# Side-chain replacements in a nanobody against a tetratricopeptide repeat protein

The target was a tetratricopeptide repeat protein from Pseudomonadota, or possibly one domain of it: ADGRGVRQDDAQAVQWYRKAVEQGYAEAQTNLGLMYADGRGVRQDDAQAVQWYRKAAEQGLAEAQFNLGLMYYNGQGVRQNLVIAKEWYGKACDNGLQQGCDAYRELNQAGN

The starting binder was a nanobody (VHH) of 119 residues: EVQLVESGGGLVQAGGSLRLSCAASGFRVLFYEMYWYRQAPGKQRVVVASIVAAGYTRYSNSVKGRFTISRDNAKNTVYLQMNSLKPEDTAVYYCARIQRAGGEKTTHWGQGTQVTVSS

Predicted structure:
């Protein structure tokens, strides 16, 4: 969903994701994390975003692994840690996300 | 120093196409959520499209299906391909990097590029 013109739809999407995360669906956990990271349908909250991304990342979903890596890269909801970020980007790469491979290479070449 | 330099704007007939470029320096676009905003005369600046670091894209309803955001990590550049342009797309288009940390949002803006769509 996009921005201003769909605020009710964002709130409805969050409710659907909350039901789906009760079933352990990694894609829903990732999407709920995105909603918290952006403040869409919920109050923006980096700590909540990290918690949901971690659940999905631990299930092997490459997009969540990348997003968790980004949280460590930027120090959003966690203390910045480029070594941990690189490790999560590497897992995303191993699980087929090219952006993870590119990010891993960038951090590795920078000495992390 | 973070810098964003937009280019590719201009005058185009309705129905035409333009490709905007946003050359970034001082950071790697691969690691950041990148945005295109626009500001029509007398209006507030509003989001048009975004691409998150993982590659997921989002669009406003007014441009969905006509505009495509993309990036080239090797060139450190973000693009906005604008097809089927309408007079209401006339605006200054801004590239932006939005970073959120500790509940605070920091936005870095480019200088903007004018797009004018004539009927």
């Amino acid at each position: 969903a996009d921005g201003r013109g769909v605020r009710q739809d964002d709130a409805q999407a969050v409710q659907w994701y909350r039901k789906a995360v009760e079933q352990g669906y990694a894609e829903a956990q990732t999407n709920l994390g995105l909603m918290y990271a952006d403040g869409r349908g919920v109050r923006q909250d980096d700590a909540q975003a990290v918690q949901w991304y971690r659940k999905a990342a631990e299930q092997g979903l490459a997009e969540a692994q990348f997003n968790l890596g980004l949280m460590y890269y930027n120090g959003q909801g966690v203390r910045q840690n480029l070594v941990i970020a690189k490790e999560w980007y590497g897992k995303a790469c191993d699980n087929g996300l090219q952006q993870g491979c590119d990010a891993y290479r960038e951090l590795n070449q920078a000495g992390n | 120093e973070v810098q964003l330099v937009e280019s590719g704007g201009g005058l185009v007939q309705a129905g035409g196409s333009l490709r905007l470029s946003c050359a970034a320096s001082g950071f790697r676009v691969l690691f950041y959520e990148m945005y295109w905003y626009r500001q029509a005369p007398g209006k507030q600046r509003v989001v048009v499209a975004s691409i998150v670091a993982a590659g997921y894209t989002r669009y406003s309803n007014s441009v969905k299906g006509r505009f495509t955001i993309s990036r080239d990590n090797a060139k450190n550049t973000v693009y906005l391909q604008m097809n089927s342009l309408k007079p209401e797309d006339t605006a200054v288009y801004y590239c932006a990097r939005i970073q959120r940390a500790g509940g605070e949002k920091t936005t870095h803006w480019g200088q903007g590029t004018q797009v004018t769509v004539s009927s």

Residues were numbered sequentially along each chain, without an antibody numbering scheme. The site was mostly helical. The target offered aromatic and aliphatic side chains (F66, L70, Y73, Y89, L97, A103, L107), acids (including D38, E63, D102, E106) and amides (N67, N74, Q76, Q99).

Every structure and every effect on binding came from computation, so each is at best a plausible estimate and none is a measurement. Each mutant was made from the running best and compared with it, beginning with the starting nanobody.

## 1. L30S

L30S, in CDR1, was predicted to weaken binding greatly. The leucine had rested against target Q99, D102 and A103, whereas the serine mutant could not be placed on the target with confidence. Serine is short and polar, so it probably could not cover this stretch of helix as leucine had.

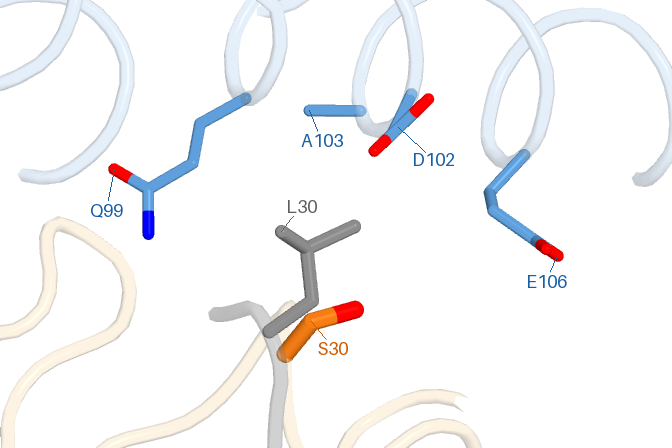
L30S, with the old side chain in gray, the new one in orange, and target Q99, D102, A103 and E106 in blue. Throughout, dashed lines are the polar contacts of just the one model drawn; the text goes by what most predictions agree on, which may be fewer bonds.

## 2. L30H + E33M

With L30H + E33M, both in CDR1, predicted affinity fell sharply. Binder E33 had sat near the like charge of target D38, so methionine might have eased a repulsion, but histidine put a polar ring in place of the nonpolar L30. No reliable binding arrangement emerged. Losing the leucine was a plausible cause, given mutant 1, although the replacements were not separated.

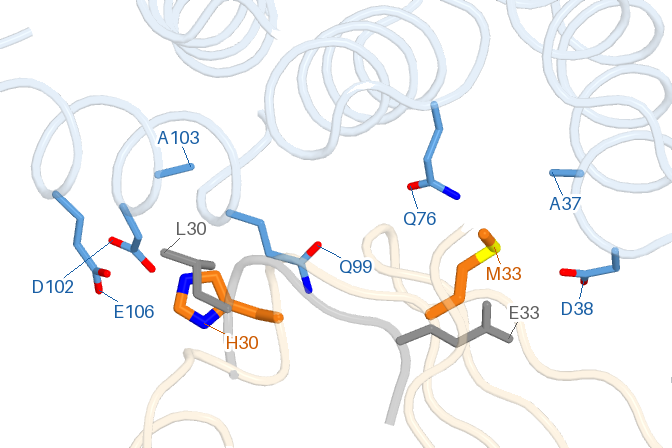
L30H + E33M, with target A37, D38, Q76, Q99, D102, A103 and E106.

## 3. F31H + R58E

The F31H + R58E mutant was predicted to bind far more weakly. In CDR1, F31 had nestled among target Y73, Y89, A103, E106 and L107. In CDR2, R58 had formed a salt bridge with target D38, while also lying against the like-charged target R40.

The mutant's position on the target was uncertain. Histidine may have been too polar for the largely hydrophobic patch, and glutamate may have repelled target D38. Either or both could have been responsible.

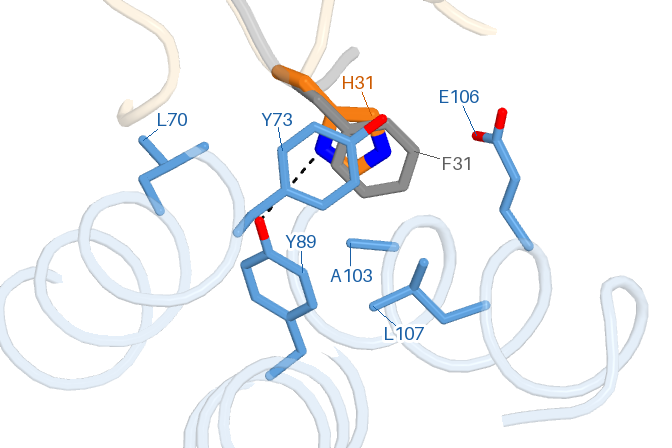
F31H, with target L70, Y73, Y89, A103, E106 and L107.

## 4. Y59L

Y59L, in CDR2, left predicted affinity essentially unchanged. Neither tyrosine nor leucine made lasting contact with the target, which probably explained the indifference. The starting nanobody remained the running best.

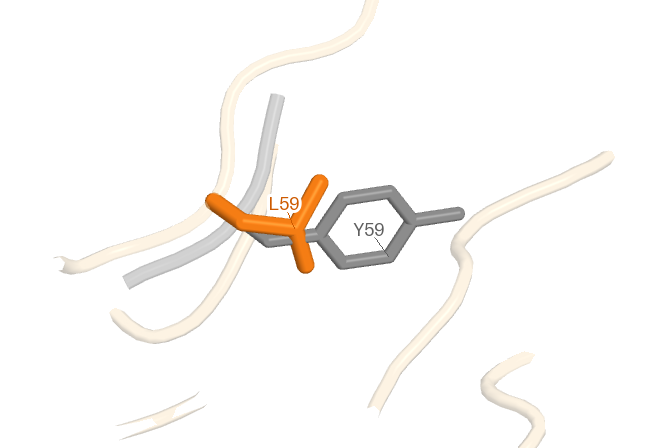
Y59L, with no target residue near enough to be drawn.

## 5. A54L

A54L, in CDR2, was predicted to strengthen binding. Alanine had reached only target F66. Leucine kept that contact, extended to target E63 and L97, and formed a backbone hydrogen bond with target Q99. Meanwhile, binder L30 traded its contact with target Q99 for one with E106.

The larger aliphatic side chain apparently filled hydrophobic space that alanine had left open. A54L was carried forward into the running best.

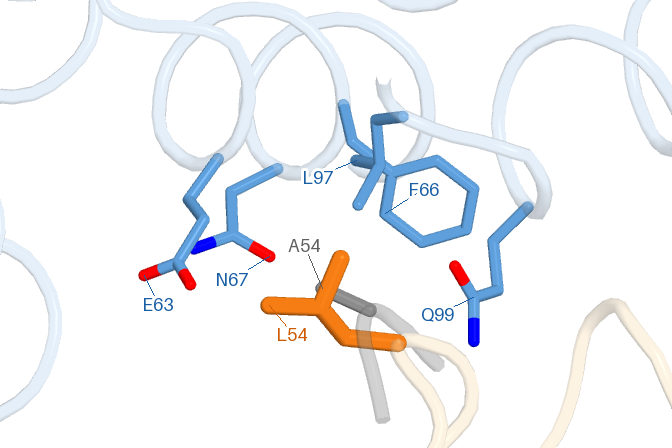
A54L, with target E63, F66, N67, L97 and Q99.

## 6. A53P

The A53P mutant was predicted to bind about as tightly as the running best. At this CDR2 position, proline lay against target F66 and L70 just as alanine had. The loop seemed to accept the rigid ring without profiting from it, and alanine was kept.

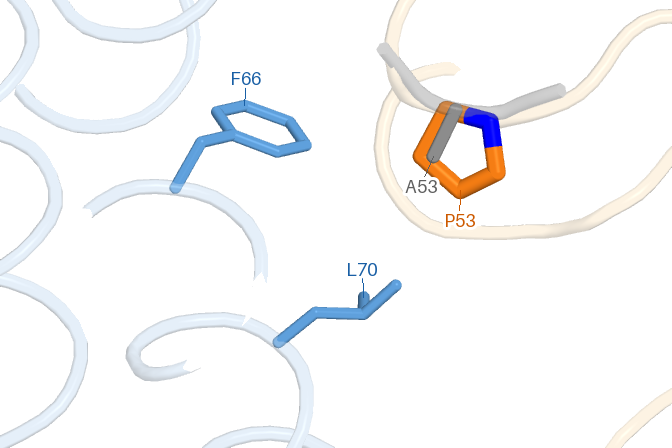
A53P, with target F66 and L70.

## 7. F31L

With F31L, predicted affinity fell. Leucine still met target Y73, Y89 and A103 but no longer reached E106 or L107. A new hydrogen bond from binder Y32 to target Y73 and a contact between binder L54 and target Q99 did not compensate. Hydrophobicity alone seemed insufficient here, perhaps because the broad phenyl ring spanned the patch better.

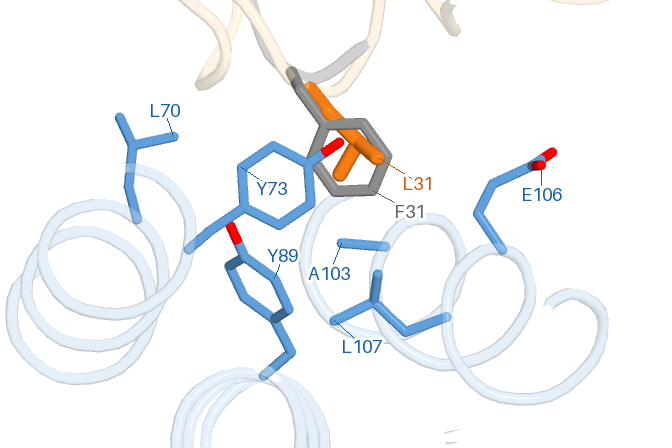
F31L, with target L70, Y73, Y89, A103, E106 and L107.

## 8. R28K

R28K, in CDR1, made little difference to predicted affinity. Arginine had formed a salt bridge with target E106, and lysine stayed against that glutamate without the bridge. A nearby positive charge may have been enough, or the bridge may have contributed little. The running best retained R28.

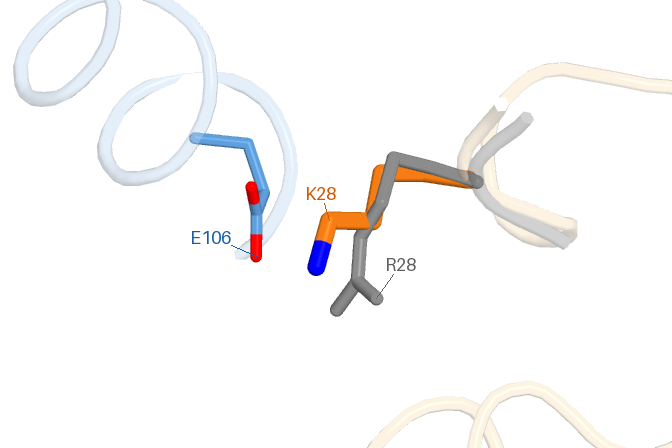
R28K, with target E106.

## 9. R28K + L54W

R28K + L54W was predicted to weaken binding severely. This time binder K28 did form the salt bridge with target E106. Tryptophan kept the contacts with target E63 and F66 and the backbone hydrogen bond to target Q99, but it left target L97 and hydrogen-bonded to N67. Binder Y56 lost a hydrogen bond to target E63, and binder L30 moved from target E106 back to Q99.

Because R28K alone had been neutral, L54W was the likely cause. Its bulky ring probably fitted poorly and disturbed its neighbors.

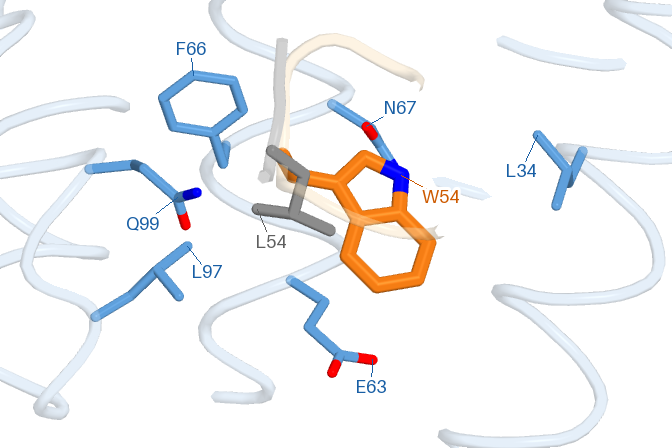
L54W, with target L34, E63, F66, N67, L97 and Q99.

## 10. A53G + I98L

After A53G + I98L, predicted affinity stayed about level. Glycine only grazed target F66 and L70, where alanine had sat snugly, and binder position 98, in CDR3, had no persistent target contact in either form.

Elsewhere, binder L30 exchanged target E106 for F66, and binder F31 gained a contact with target L70 and a backbone hydrogen bond to N74. Binder R100 lost its backbone hydrogen bond to target Q76. Gains and losses may have balanced, and the mutant was not carried forward.

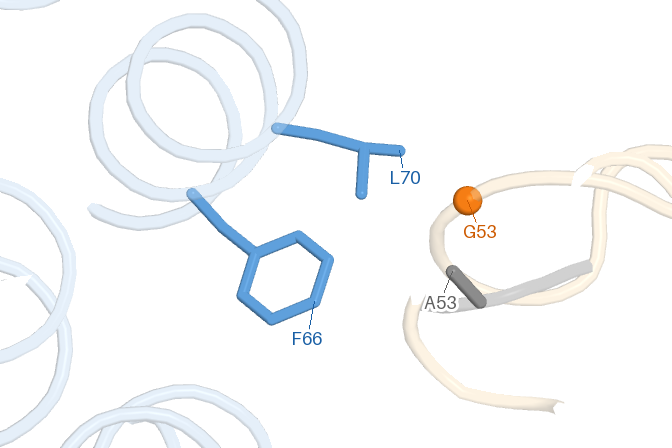
A53G, with target F66 and L70.

## 11. L54Y + R100H

The L54Y + R100H mutant was predicted to bind much more weakly. Tyrosine still touched target E63, F66 and L97, but the backbone hydrogen bond to target Q99 disappeared. In CDR3, H100 merely brushed target Q76, where R100 had made a backbone hydrogen bond. Binder L30 also parted from target E106, and binder A53 from target L70.

Crowding by an aromatic ring at position 54 would agree with mutant 9, but the loss of arginine could also have mattered.

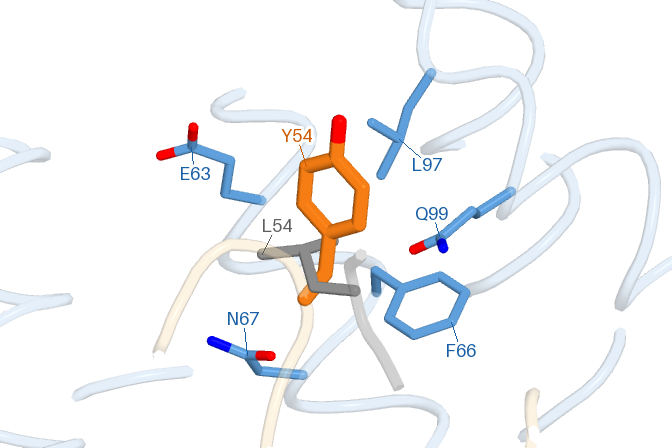
L54Y, with target E63, F66, N67, L97 and Q99.

## 12. F31M + G102H

F31M + G102H was predicted to weaken binding. Methionine preserved the contacts with target Y73, Y89, A103 and L107 but missed E106. In CDR3, G102 had made no stable target contact, and histidine only skimmed target Q44, D46 and G75. As with F31L, a nonaromatic chain may have substituted imperfectly for the ring, though G102H could have shared the blame.

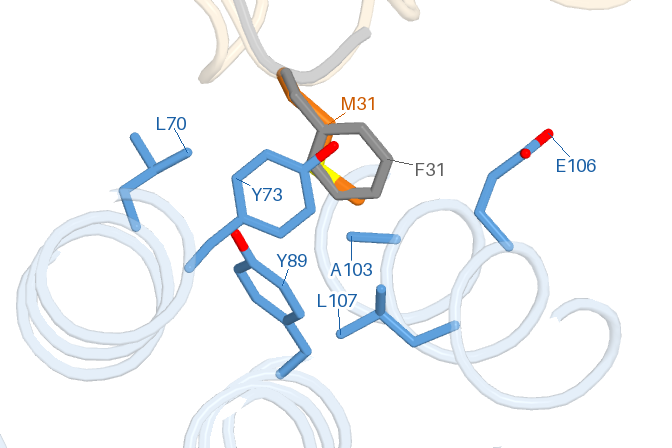
F31M, with target L70, Y73, Y89, A103, E106 and L107.

## 13. I98L + Q99S

With I98L + Q99S in the binder's CDR3, predicted affinity rose greatly. Binder Q99 had lightly touched target N74, and neither new side chain held a lasting contact with the target. The gains appeared farther along the loop. Binder R100 gave up its backbone hydrogen bond to target Q76 and formed a salt bridge with target D38, while binder G102 and target N74 became hydrogen-bonded through their backbones.

The replacements probably let the loop settle differently. I98L had brought no net gain in mutant 10, which hinted at a role for Q99S, but neither was tested alone. Both joined A54L in the running best.

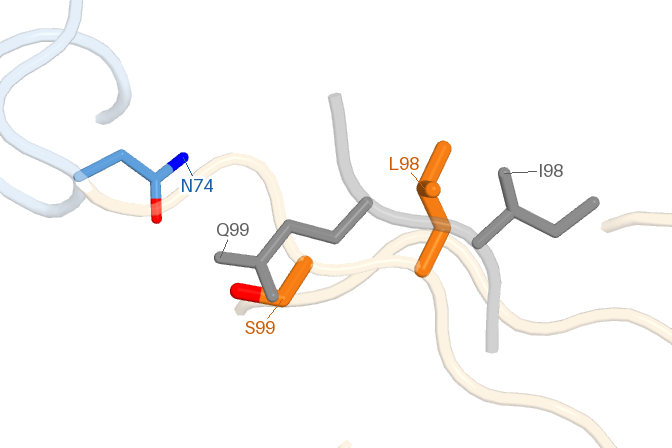
I98L + Q99S, with target N74.

## 14. Y32V

The Y32V mutant was predicted to bind more weakly than the new running best. This CDR1 tyrosine had leaned on target Y73, whereas valine made no sustained contact. It was presumably too short to replace the contact between aromatic side chains.

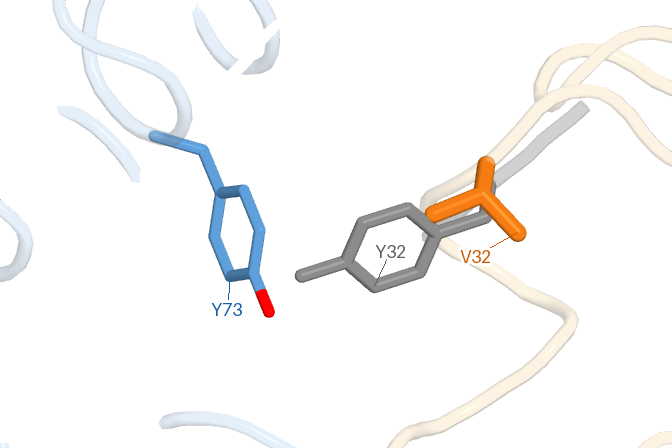
Y32V, with target Y73.

## 15. Y32M + L54Y

With Y32M + L54Y, predicted affinity fell steeply. Methionine scarcely reached target Y73. Binder Y54 lay against target E63, F66, L97 and Q99, but its backbone hydrogen bond went to target N67 instead of Q99, and the nanobody shifted on the site.

Binder Y56 lost its hydrogen bond to target E63 and met target L34 and R40. Binder L30 moved from target E106 to F66, which binder A53 no longer contacted. A loosened hold on target Y73 and excess bulk at binder position 54 may both have contributed.

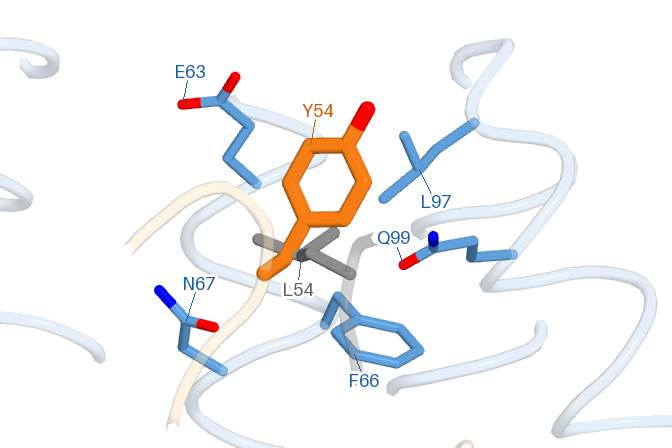
L54Y, with target E63, F66, N67, L97 and Q99.

## 16. L54I

L54I was predicted to leave binding much as it was. Isoleucine covered target E63, F66 and L97 as leucine had, but without the backbone hydrogen bond to target Q99. This suggested that aliphatic fit mattered more than that bond. Leucine was retained.

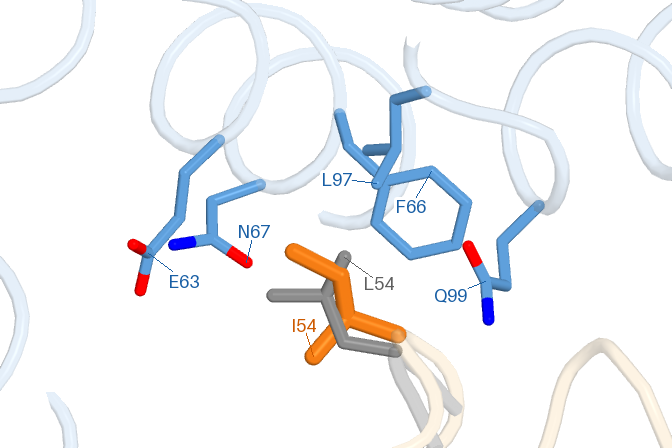
L54I, with target E63, F66, N67, L97 and Q99.

## The final design

The overall best was mutant 13, carrying A54L + I98L + Q99S. It was predicted to bind far more tightly than the starting nanobody, and its interface was modelled with confidence.

Its sequence was: EVQLVESGGGLVQAGGSLRLSCAASGFRVLFYEMYWYRQAPGKQRVVVASIVALGYTRYSNSVKGRFTISRDNAKNTVYLQMNSLKPEDTAVYYCARLSRAGGEKTTHWGQGTQVTVSS

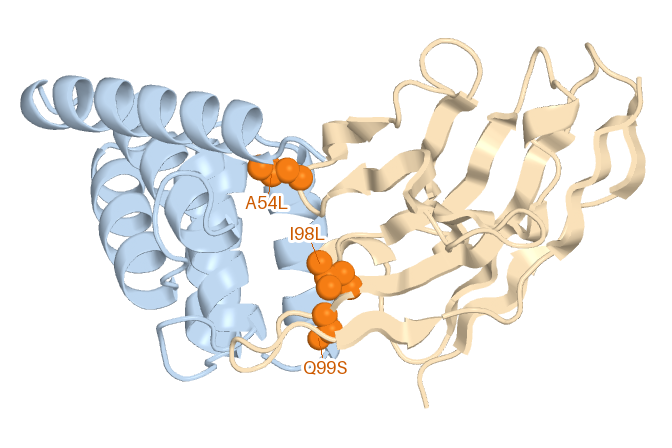
The whole final complex, with the target in pale blue, the binder in pale orange, and the side chains of A54L + I98L + Q99S as orange spheres.

## What the target wanted from a binder

In CDR1, the predictions favored leucine at 30 against the target helix bearing A103, phenylalanine at 31 across the patch around target Y73, Y89 and L107, and tyrosine at 32 beside target Y73. In CDR2, they favored a medium-sized aliphatic residue at 54, leucine or isoleucine, against target F66 and L97. Binder position 53 tolerated the compact residues tried.

Polar contacts completed the modelled interface, pairing binder R28 with target E106, binder Y56 with target E63, and binder R100 with target D38. Lysine served about equally well at 28. Binder L98 and S99 were favored together, probably because they positioned R100 and the G102 backbone.

The predictions argued against polar residues at binder position 30, against giving up the aromatic residues at 31 and 32, and, on the evidence of double mutants, against histidine at 31 and large aromatic rings at 54.